Scientist: The target is a translation elongation factor EFG/EF2 domain-containing protein: MTPLPVPVRDVRVRVRMNACCGPFALVVADFEPPGADGALEVVSAVSERRLPAEFLPALREGLLEGLGEVTAAVLITDGAFHEVDSSELGYRIAGREGGRAALVGAGLLPPREADALRWATWPGRPRPGRKRNRP

The starting antibody Fv, numbered sequentially along its heavy (H:) and light (L:) chains, is: VH: QVQLVQSGAEVKKPGSSVKVSCKASGYNFIGHYLHWVRQAPGQGLEWMGWILPHNGETQYNEKFKGRVTITADKSTSTAYMELSSLRSEDTAVYYCARGRLLTDYWGQGTTVTVSS VL: DIQMTQSPSSLSASVGDRVTITCKASQNIEKFFAWYQQKPGKAPKSLISSADKLQSGVPSRFSGSGSGTDFTLTISSLQPEDFATYFCQQLKSRSTTFGQGTKVEIK

Predicted complex (target, then binder):
């Protein structure tokens, strides 16, 4: 298990699938090096109304997928919930993208790995390495 | 075994400066925020600022109006707080502390006495 | 700046009493809030983070509640070792601030 070496702040993940009625999740998180026990810890400081606690297990599962062998303390600083469109799948996807974003931001993945992230943004996100959609 | 060990007590004249050190051990120094907090005799805690040693980013309490400078030396895992233009009201115990919303570790405190 | 106001500034209580300390923020800080204990001559110690999350090694007689602007620290059965000053802190802004403190004296 490798600890996250430096913080990655304001990772915003807004999952919105192209298809109608697809999963929706919005999560904003700060990633920090892990605490003394070296385990992944997910702490929410937002209200139930913004991110119902029932979705935290799915979010944590996604974070484990995205971070892989890397451990971190993850503080949820903002969220959005939609009664109809939000789902465990949406928050799992948000966690996976957020975790990968944290690895890129902390220098544990090459900057070009950011090109594969569909919904995550953060202040230090590397510029795209290639122009795929620009004439 | 996170430890924050601060420099010793200081007695200063008004108008001078003081620089307090905080040597960290037992954790990844560059990856964690480090705060400076002071406490005047019989008073509450007053936040002075923080540094993230990784990139040198700082944030300061505006009350000090540029009198405080926080720095870090990555090679020695040591943070510094310098307070200039000292006044008698600056007499306090000065603490360094690691963390934000998870696990706090505090230094032992450094007493700074400002007297004429 | 976000101002934090504690009540009371001091109190006296007997061993076994239920003690309640409150803290009010000048604006909505959700649960970006922590409680600290400080014994004489010692550095502060973290008790509660995220308004209601008890820190490791802290006795279960301590609890926190609140969200938004009004926060409460409760000691369900006061013990002699709980003689201390208690501080609240807002962590919503990066320019964090502390309450003025509440001194708890054991009678």
């Amino acid at each position: 298990m490798t600890p996250l070496p430096v913080p990655v702040r304001d990772v915003r993940v807004r999952v919105r699938m192209n298809a109608c009625c697809g999963p929706f999740a919005l999560v904003v998180a700060d990633f920090e090096p892990p605490g003394a026990d070296g385990a992944l810890e997910v702490v929410s400081a937002v209200s139930e109304r913004r991110l119902p606690a029932e979705f935290l297990p799915a979010l944590r599962e996604g974070l484990l997928e995205g971070l892989g062998e890397v451990t971190a303390a993850v503080l949820i600083t903002d969220g959005a919930f939609h009664e109809v469109d939000s789902s465990e799948l949406g928050y799992r996807i948000a966690g996976r993208e957020g975790g990968r974003a944290a690895l890129v931001g902390a220098g544990l993945l090459p900057p070009r790995e950011a090109d594969a992230l569909r919904w995550a943004t953060w202040p230090g996100r590397p510029r795209p390495g290639r122009k795929r959609n620009r004439p | 075994q996170v430890q924050l060990v601060q420099s010793g007590a200081e007695v200063k004249k008004p108008g001078s400066s003081v620089k307090v050190s905080c040597k960290a051990s037992g954790y990844n120094f560059i990856g964690h925020y480090l705060h400076w907090v002071r406490q005047a005799p019989g008073q509450g805690l007053e936040w002075m600022g923080w540094i993230l040693p990784h990139n040198g980013e700082t944030q300061y309490n505006e009350k000090f109006k540029g009198r405080v400078t926080i720095t870090a030396d990555k090679s020695t895992s040591t943070a510094y707080m310098e307070l200039s233009s000292l006044r008698s009201e600056d007499t306090a115990v000065y603490y360094c502390a690691r963390g934000r919303l998870l696990t706090d570790y505090w230094g032992q405190g450094t007493t700074v006495t400002v007297s004429s | 700046d976000i101002q934090m106001t504690q009540s009371p500034s001091s109190l006296s209580a007997s061993v076994g009493d239920r003690v309640t300390i409150t803290c009010k923020a000048s604006q909505n800080i959700e649960k970006f809030f922590a409680w600290y204990q400080q014994k004489p001559g010692k550095a502060p110690k973290s008790l509660i983070s995220s308004a209601d999350k008890l820190q490791s090694g802290v006795p279960s007689r301590f609890s926190g509640s609140g969200s938004g602007t009004d926060f409460t620290l409760t000691i369900s059965s006061l013990q002699p070792e709980d003689f201390a000053t208690y501080f609240c802190q807002q962590l919503k802004s990066r320019s964090t601030t502390f309450g003025q403190g509440t001194k708890v004296e054991i009678k």

Colleague: All structures and binding outcomes here are predictions, with no measurements behind them.

Scientist: The first mutant carries L:E30N and L:F32L. L:Glu30 only grazes the target's Ala45 loop, while L:Phe32 rests on target Ala45 and Thr77. What happens?

Colleague: Predicted affinity rises, and this becomes the parent. L:Asn30 hydrogen-bonds to the target backbone at Ser44 and Val46, and L:Leu32 meets Val43, Ala45 and Leu75, though L:Lys31 loses its hold on Ala45. The smaller side chains may fit this surface better, but their contributions can't be separated.

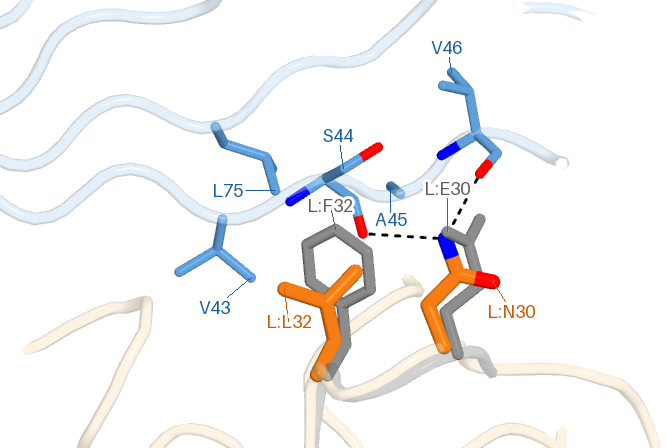
L:E30N and L:F32L near target Val43 to Val46 and Leu75, with old side chains gray, new ones orange and the target blue. In every panel, a dashed line is a polar contact in that particular model; the text follows the consensus of the predictions, so the two can differ.

Scientist: What about H:H54Y with L:R94H? H:His54 touches target Val6, and L:Arg94 forms a salt bridge with target Asp30 beside the like-charged Arg9.

Colleague: The pair is predicted to be harmless, without gain, so the parent stays. H:Tyr54 keeps the Val6 contact, while L:His94 has no steady partner. Relief of repulsion may offset the lost salt bridge.

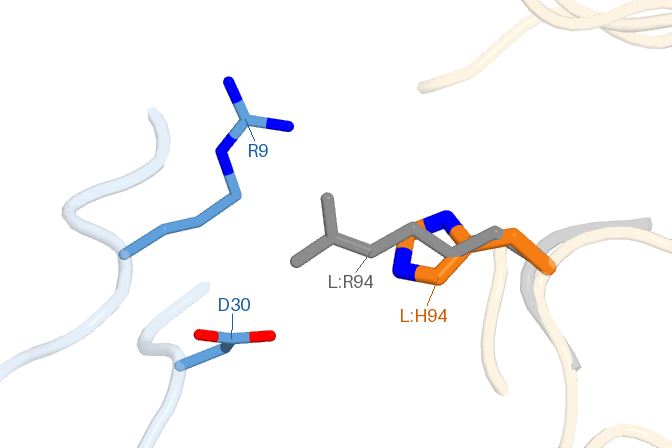
L:R94H with target Arg9 and Asp30.

Scientist: And H:L52Y with H:R98D? H:Leu52 lies against target Pro7, and H:Arg98 brushes target Gly35 and Ala36.

Colleague: Predicted affinity falls sharply, and no reliable pose emerges. Tyrosine might crowd Pro7, or reversing the charge at the base of CDR-H3 might disturb that loop.

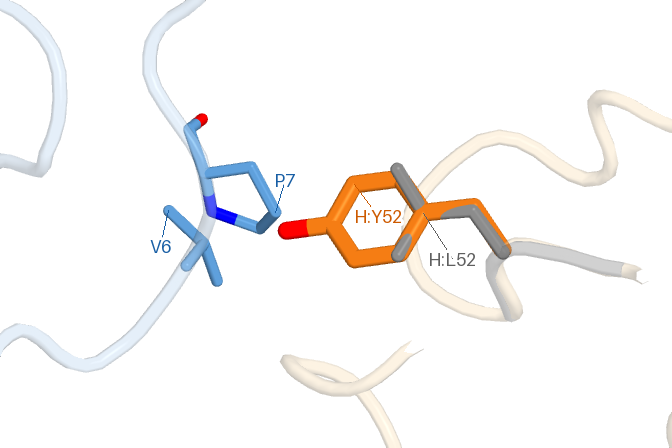
H:L52Y overlaid on the parent's pose, near target Val6 and Pro7.

Scientist: Next come H:E57D and L:L32Y. H:Glu57 pairs with target Arg9, and L:Leu32 covers target Val43, Ala45 and Leu75.

Colleague: This mutant is expected to be a much weaker binder, and its placement is uncertain. The shorter aspartate may not reach Arg9, or tyrosine may be too bulky for the leucine's patch.

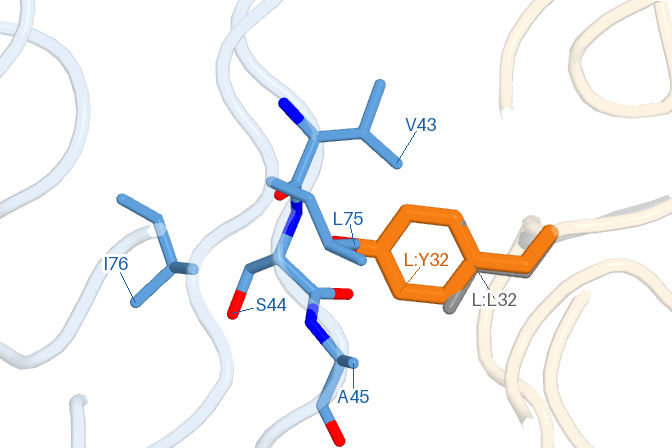
L:L32Y beside target Val43, Ala45 and Leu75.

Scientist: Suppose H:H32Y accompanies H:H54Y. The histidines touch target Pro33 and Val6, respectively.

Colleague: Together they are predicted to be advantageous, and both carry forward. The tyrosines keep those contacts, H:Tyr32 adds a hydrogen bond to the backbone of target Pro34, and H:Asp104 gains one to that of Ala36. Firmer anchoring of this loop may explain the gain, though neither substitution appears alone.

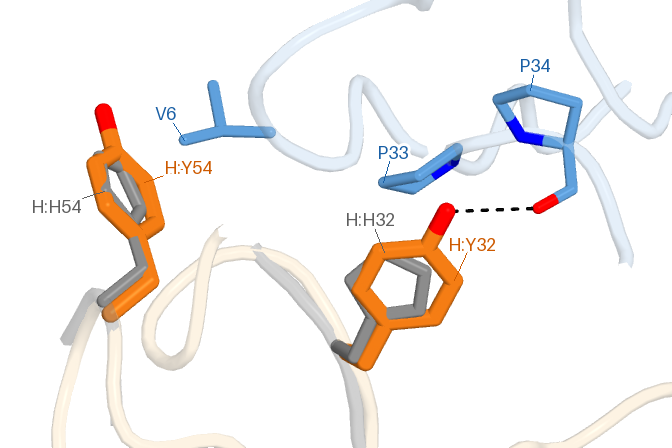
H:H32Y and H:H54Y with target Val6, Pro33 and Pro34.

Scientist: How does H:G99Q fare? H:Gly99, in CDR-H3, has no steady contact with the target.

Colleague: It is predicted to be helpful, giving a new parent. The glutamine has no lasting contact either, but the pose shifts. H:Tyr33 settles against target Pro7 and Arg9, and H:Arg100 pairs with Glu41, while some contacts with Pro5, Val6 and Glu32 disappear. The effect seems indirect, perhaps through a less flexible loop.

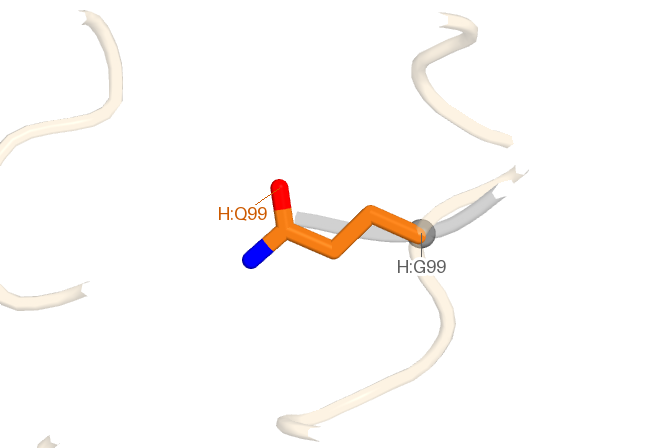
H:G99Q, with no target residue close enough to draw.

Scientist: Now take H:L34I with L:R94H. H:Leu34 has no regular target partner, and L:Arg94 still meets target Arg9 and Asp30.

Colleague: Predicted affinity holds about level, and the parent is retained. L:His94 lies against Arg9 and hydrogen-bonds to it, plausibly compensating for the lost bridge to Asp30.

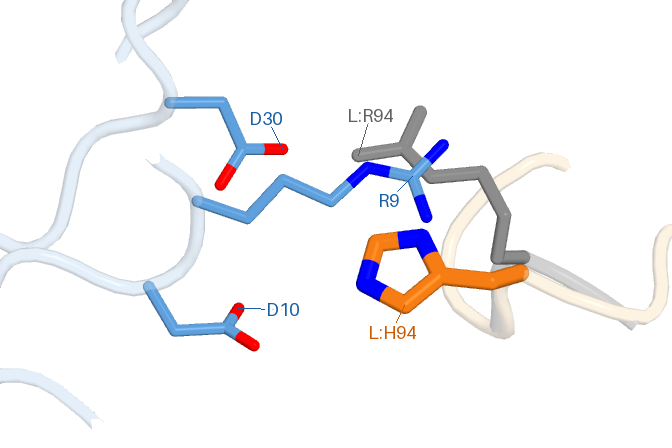
L:R94H near target Arg9, Asp10 and Asp30.

Scientist: What of H:G31L with H:L101F? H:Gly31 skims target Pro5, Pro7 and Pro33. H:Leu101 nestles among target Glu32, Val43, Ala73 and Leu75, its backbone hydrogen-bonded to Glu32.

Colleague: That is predicted to be very damaging. H:Leu31 reaches Pro33, which H:Tyr32 stops resting on. H:Phe101 adds target Val74 but loses the hydrogen bond. Either larger residue could be displacing useful interactions.

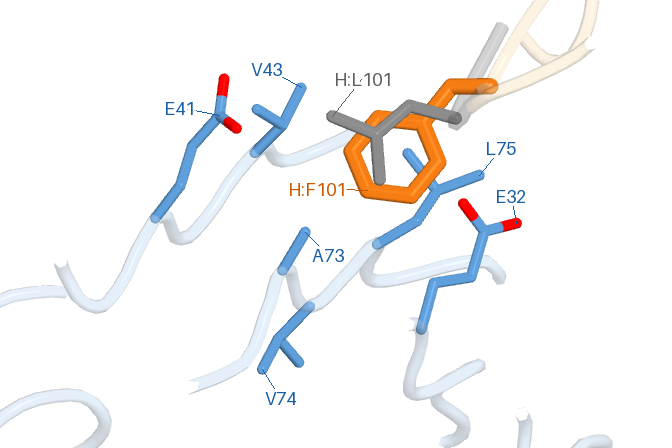
H:L101F among target Glu32, Val43, Ala73, Val74 and Leu75.

Scientist: And H:L101E with L:R94Y, replacing that same leucine and the arginine that bridges to target Asp30?

Colleague: Predicted affinity falls steeply, with no trustworthy pose to inspect. Glutamate would put charge on a largely nonpolar patch beside the acidic target Glu32, and tyrosine cannot keep the salt bridge. Either could matter.

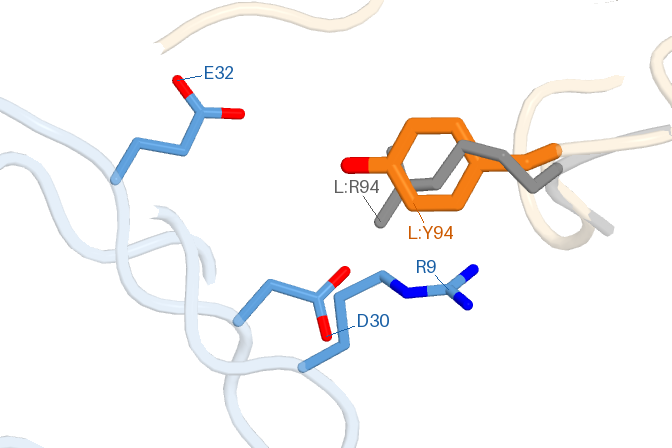
L:R94Y overlaid on the parent's pose, near target Arg9, Asp30 and Glu32.

Scientist: Consider H:G31L with H:Y33L. The glycine lies near the target's prolines, and H:Tyr33 leans on target Pro7 and Arg9.

Colleague: A far weaker binder is expected. H:Leu33 keeps Arg9 but loses Pro7, and H:Leu31 again takes over from H:Tyr32 against target Pro33. L:Asn30 also loses contact with target Val46 and Arg50, suggesting that the disturbance spreads across the interface.

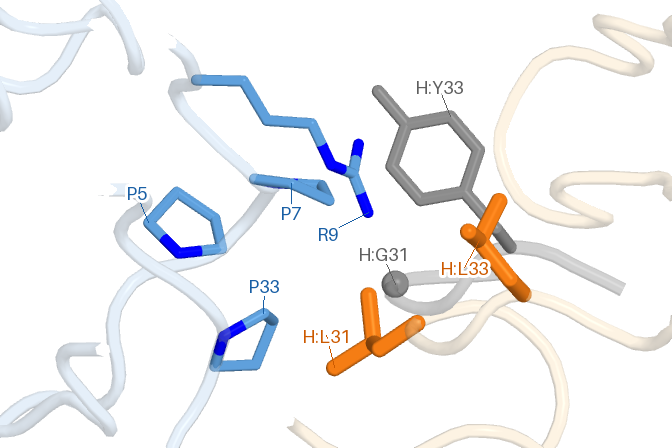
H:G31L and H:Y33L with target Pro5, Pro7, Arg9 and Pro33.

Scientist: How about H:N28T with H:G31A? Both original residues lightly touch target Pro5 and Pro33, and the glycine also Pro7.

Colleague: They are predicted to be tolerated, leaving the parent in place. H:Thr28 makes no steady contact, and H:Ala31 grazes the same prolines as glycine. There seems to be room for a methyl group.

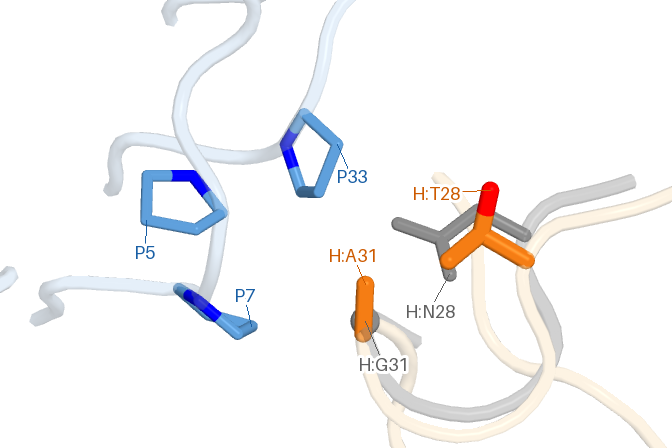
H:N28T and H:G31A near target Pro5, Pro7 and Pro33.

Scientist: Then H:E57W with H:R100H? In this parent H:Glu57 has no stable target contact, while H:Arg100 bridges to target Glu41.

Colleague: Predicted affinity is essentially unchanged, so neither is kept. H:Trp57 finds no partner. H:His100 rests on target Glu32 and hydrogen-bonds to the Pro33 backbone, which may make up for the salt bridge.

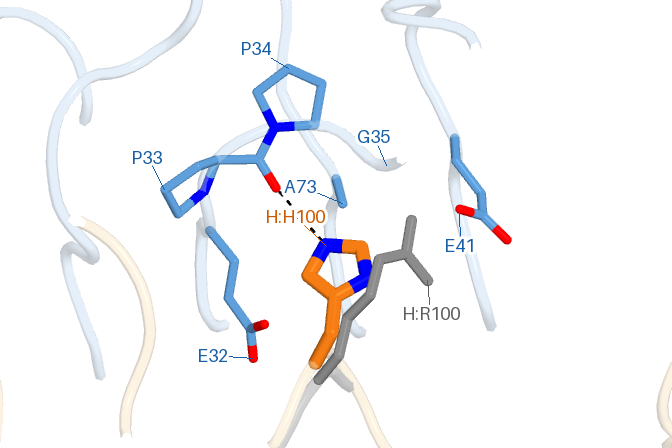
H:R100H with target Glu32, Pro33 and Glu41.

Scientist: What follows from H:G31M with L:L32F? The glycine borders the prolines, and L:Leu32 now sits on target Ala45, Leu75 and Thr77.

Colleague: The combination is predicted to be severely harmful, and no convincing pose results. Methionine may crowd the prolines, and restoring phenylalanine may spoil the light chain's fit.

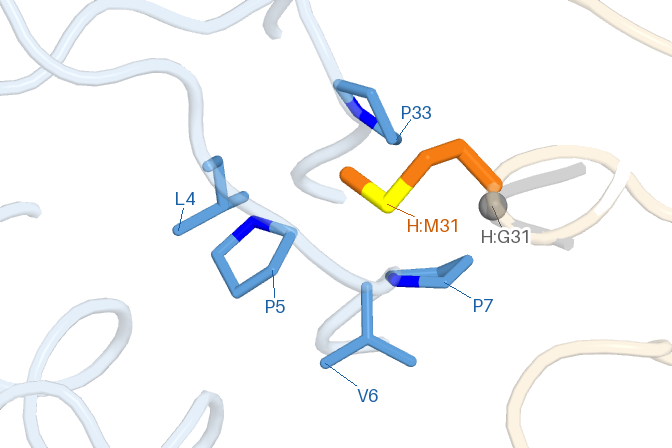
H:G31M overlaid on the parent's pose, near target Pro5, Pro7 and Pro33.

Scientist: And H:Y33G with L:L32R? They replace the tyrosine on target Pro7 and Arg9, and the leucine on Ala45, Leu75 and Thr77.

Colleague: Predicted affinity falls a long way, leaving the contacts unresolved. Glycine removes the ring's packing surface, and arginine brings charge to a mostly hydrophobic patch, so both are plausible causes.

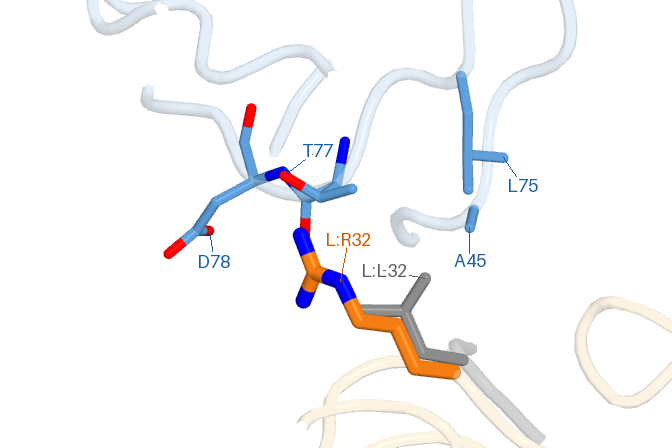
L:L32R overlaid on the parent's pose, near target Ala45, Leu75, Thr77 and Asp78.

Scientist: What about H:Y32W with L:L32D? H:Tyr32 lies on target Pro33 and hydrogen-bonds to the backbone there and at Pro34. L:Leu32 occupies its patch around target Leu75.

Colleague: This is expected to be a much weaker binder, with no dependable pose. Tryptophan lacks the tyrosine's hydroxyl, and burying aspartate against nonpolar residues is probably costly.

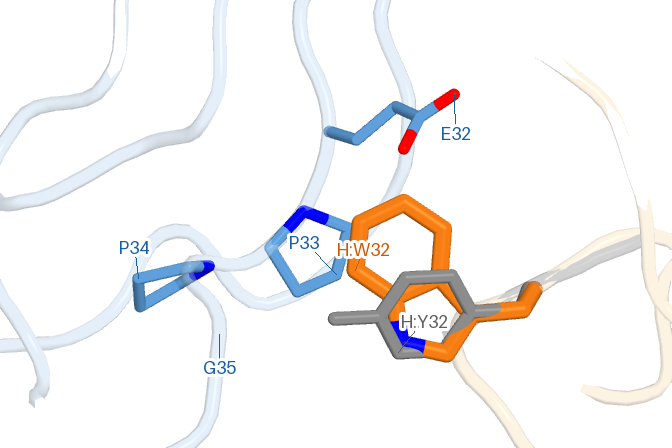
H:Y32W overlaid on the parent's pose, beside target Glu32 to Gly35.

Scientist: Which design comes out best overall?

Colleague: The one carrying L:E30N, L:F32L, H:H32Y, H:H54Y and H:G99Q. Its interface is confidently modelled, and it is expected to be a far stronger binder than the start: VH: QVQLVQSGAEVKKPGSSVKVSCKASGYNFIGYYLHWVRQAPGQGLEWMGWILPYNGETQYNEKFKGRVTITADKSTSTAYMELSSLRSEDTAVYYCARQRLLTDYWGQGTTVTVSS VL: DIQMTQSPSSLSASVGDRVTITCKASQNINKLFAWYQQKPGKAPKSLISSADKLQSGVPSRFSGSGSGTDFTLTISSLQPEDFATYFCQQLKSRSTTFGQGTKVEIK

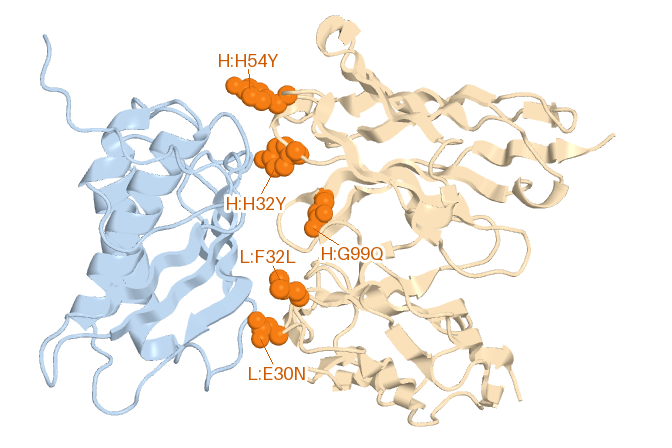
The final complex, with the target pale blue, the binder pale orange and the substituted side chains as orange spheres.

Scientist: So what does this target want from a binder?

Colleague: The predictions favor medium-sized aliphatic side chains, here L:Leu32, H:Leu101 and H:Leu102, on the target surface formed by Val43, Ala45, Ala73 and Leu75. They favor rings and nonpolar surfaces on its proline-rich loops: H:Tyr32 at Pro33, H:Tyr33 and H:Leu52 at Pro7, and H:Tyr54 at Val6. Hydrogen bonds to the target backbone from H:Tyr32, L:Asn30 and L:Lys31 complete the fit, and H:Gln99 appears to help indirectly. The salt bridges from H:Arg100 and L:Arg94 seem replaceable by histidine.

They also favor keeping H:Gly31 no larger than alanine, and avoiding charged or aromatic replacements for L:Leu32 and H:Leu101. Those cautions come from paired substitutions, so the blame on any single residue remains an inference.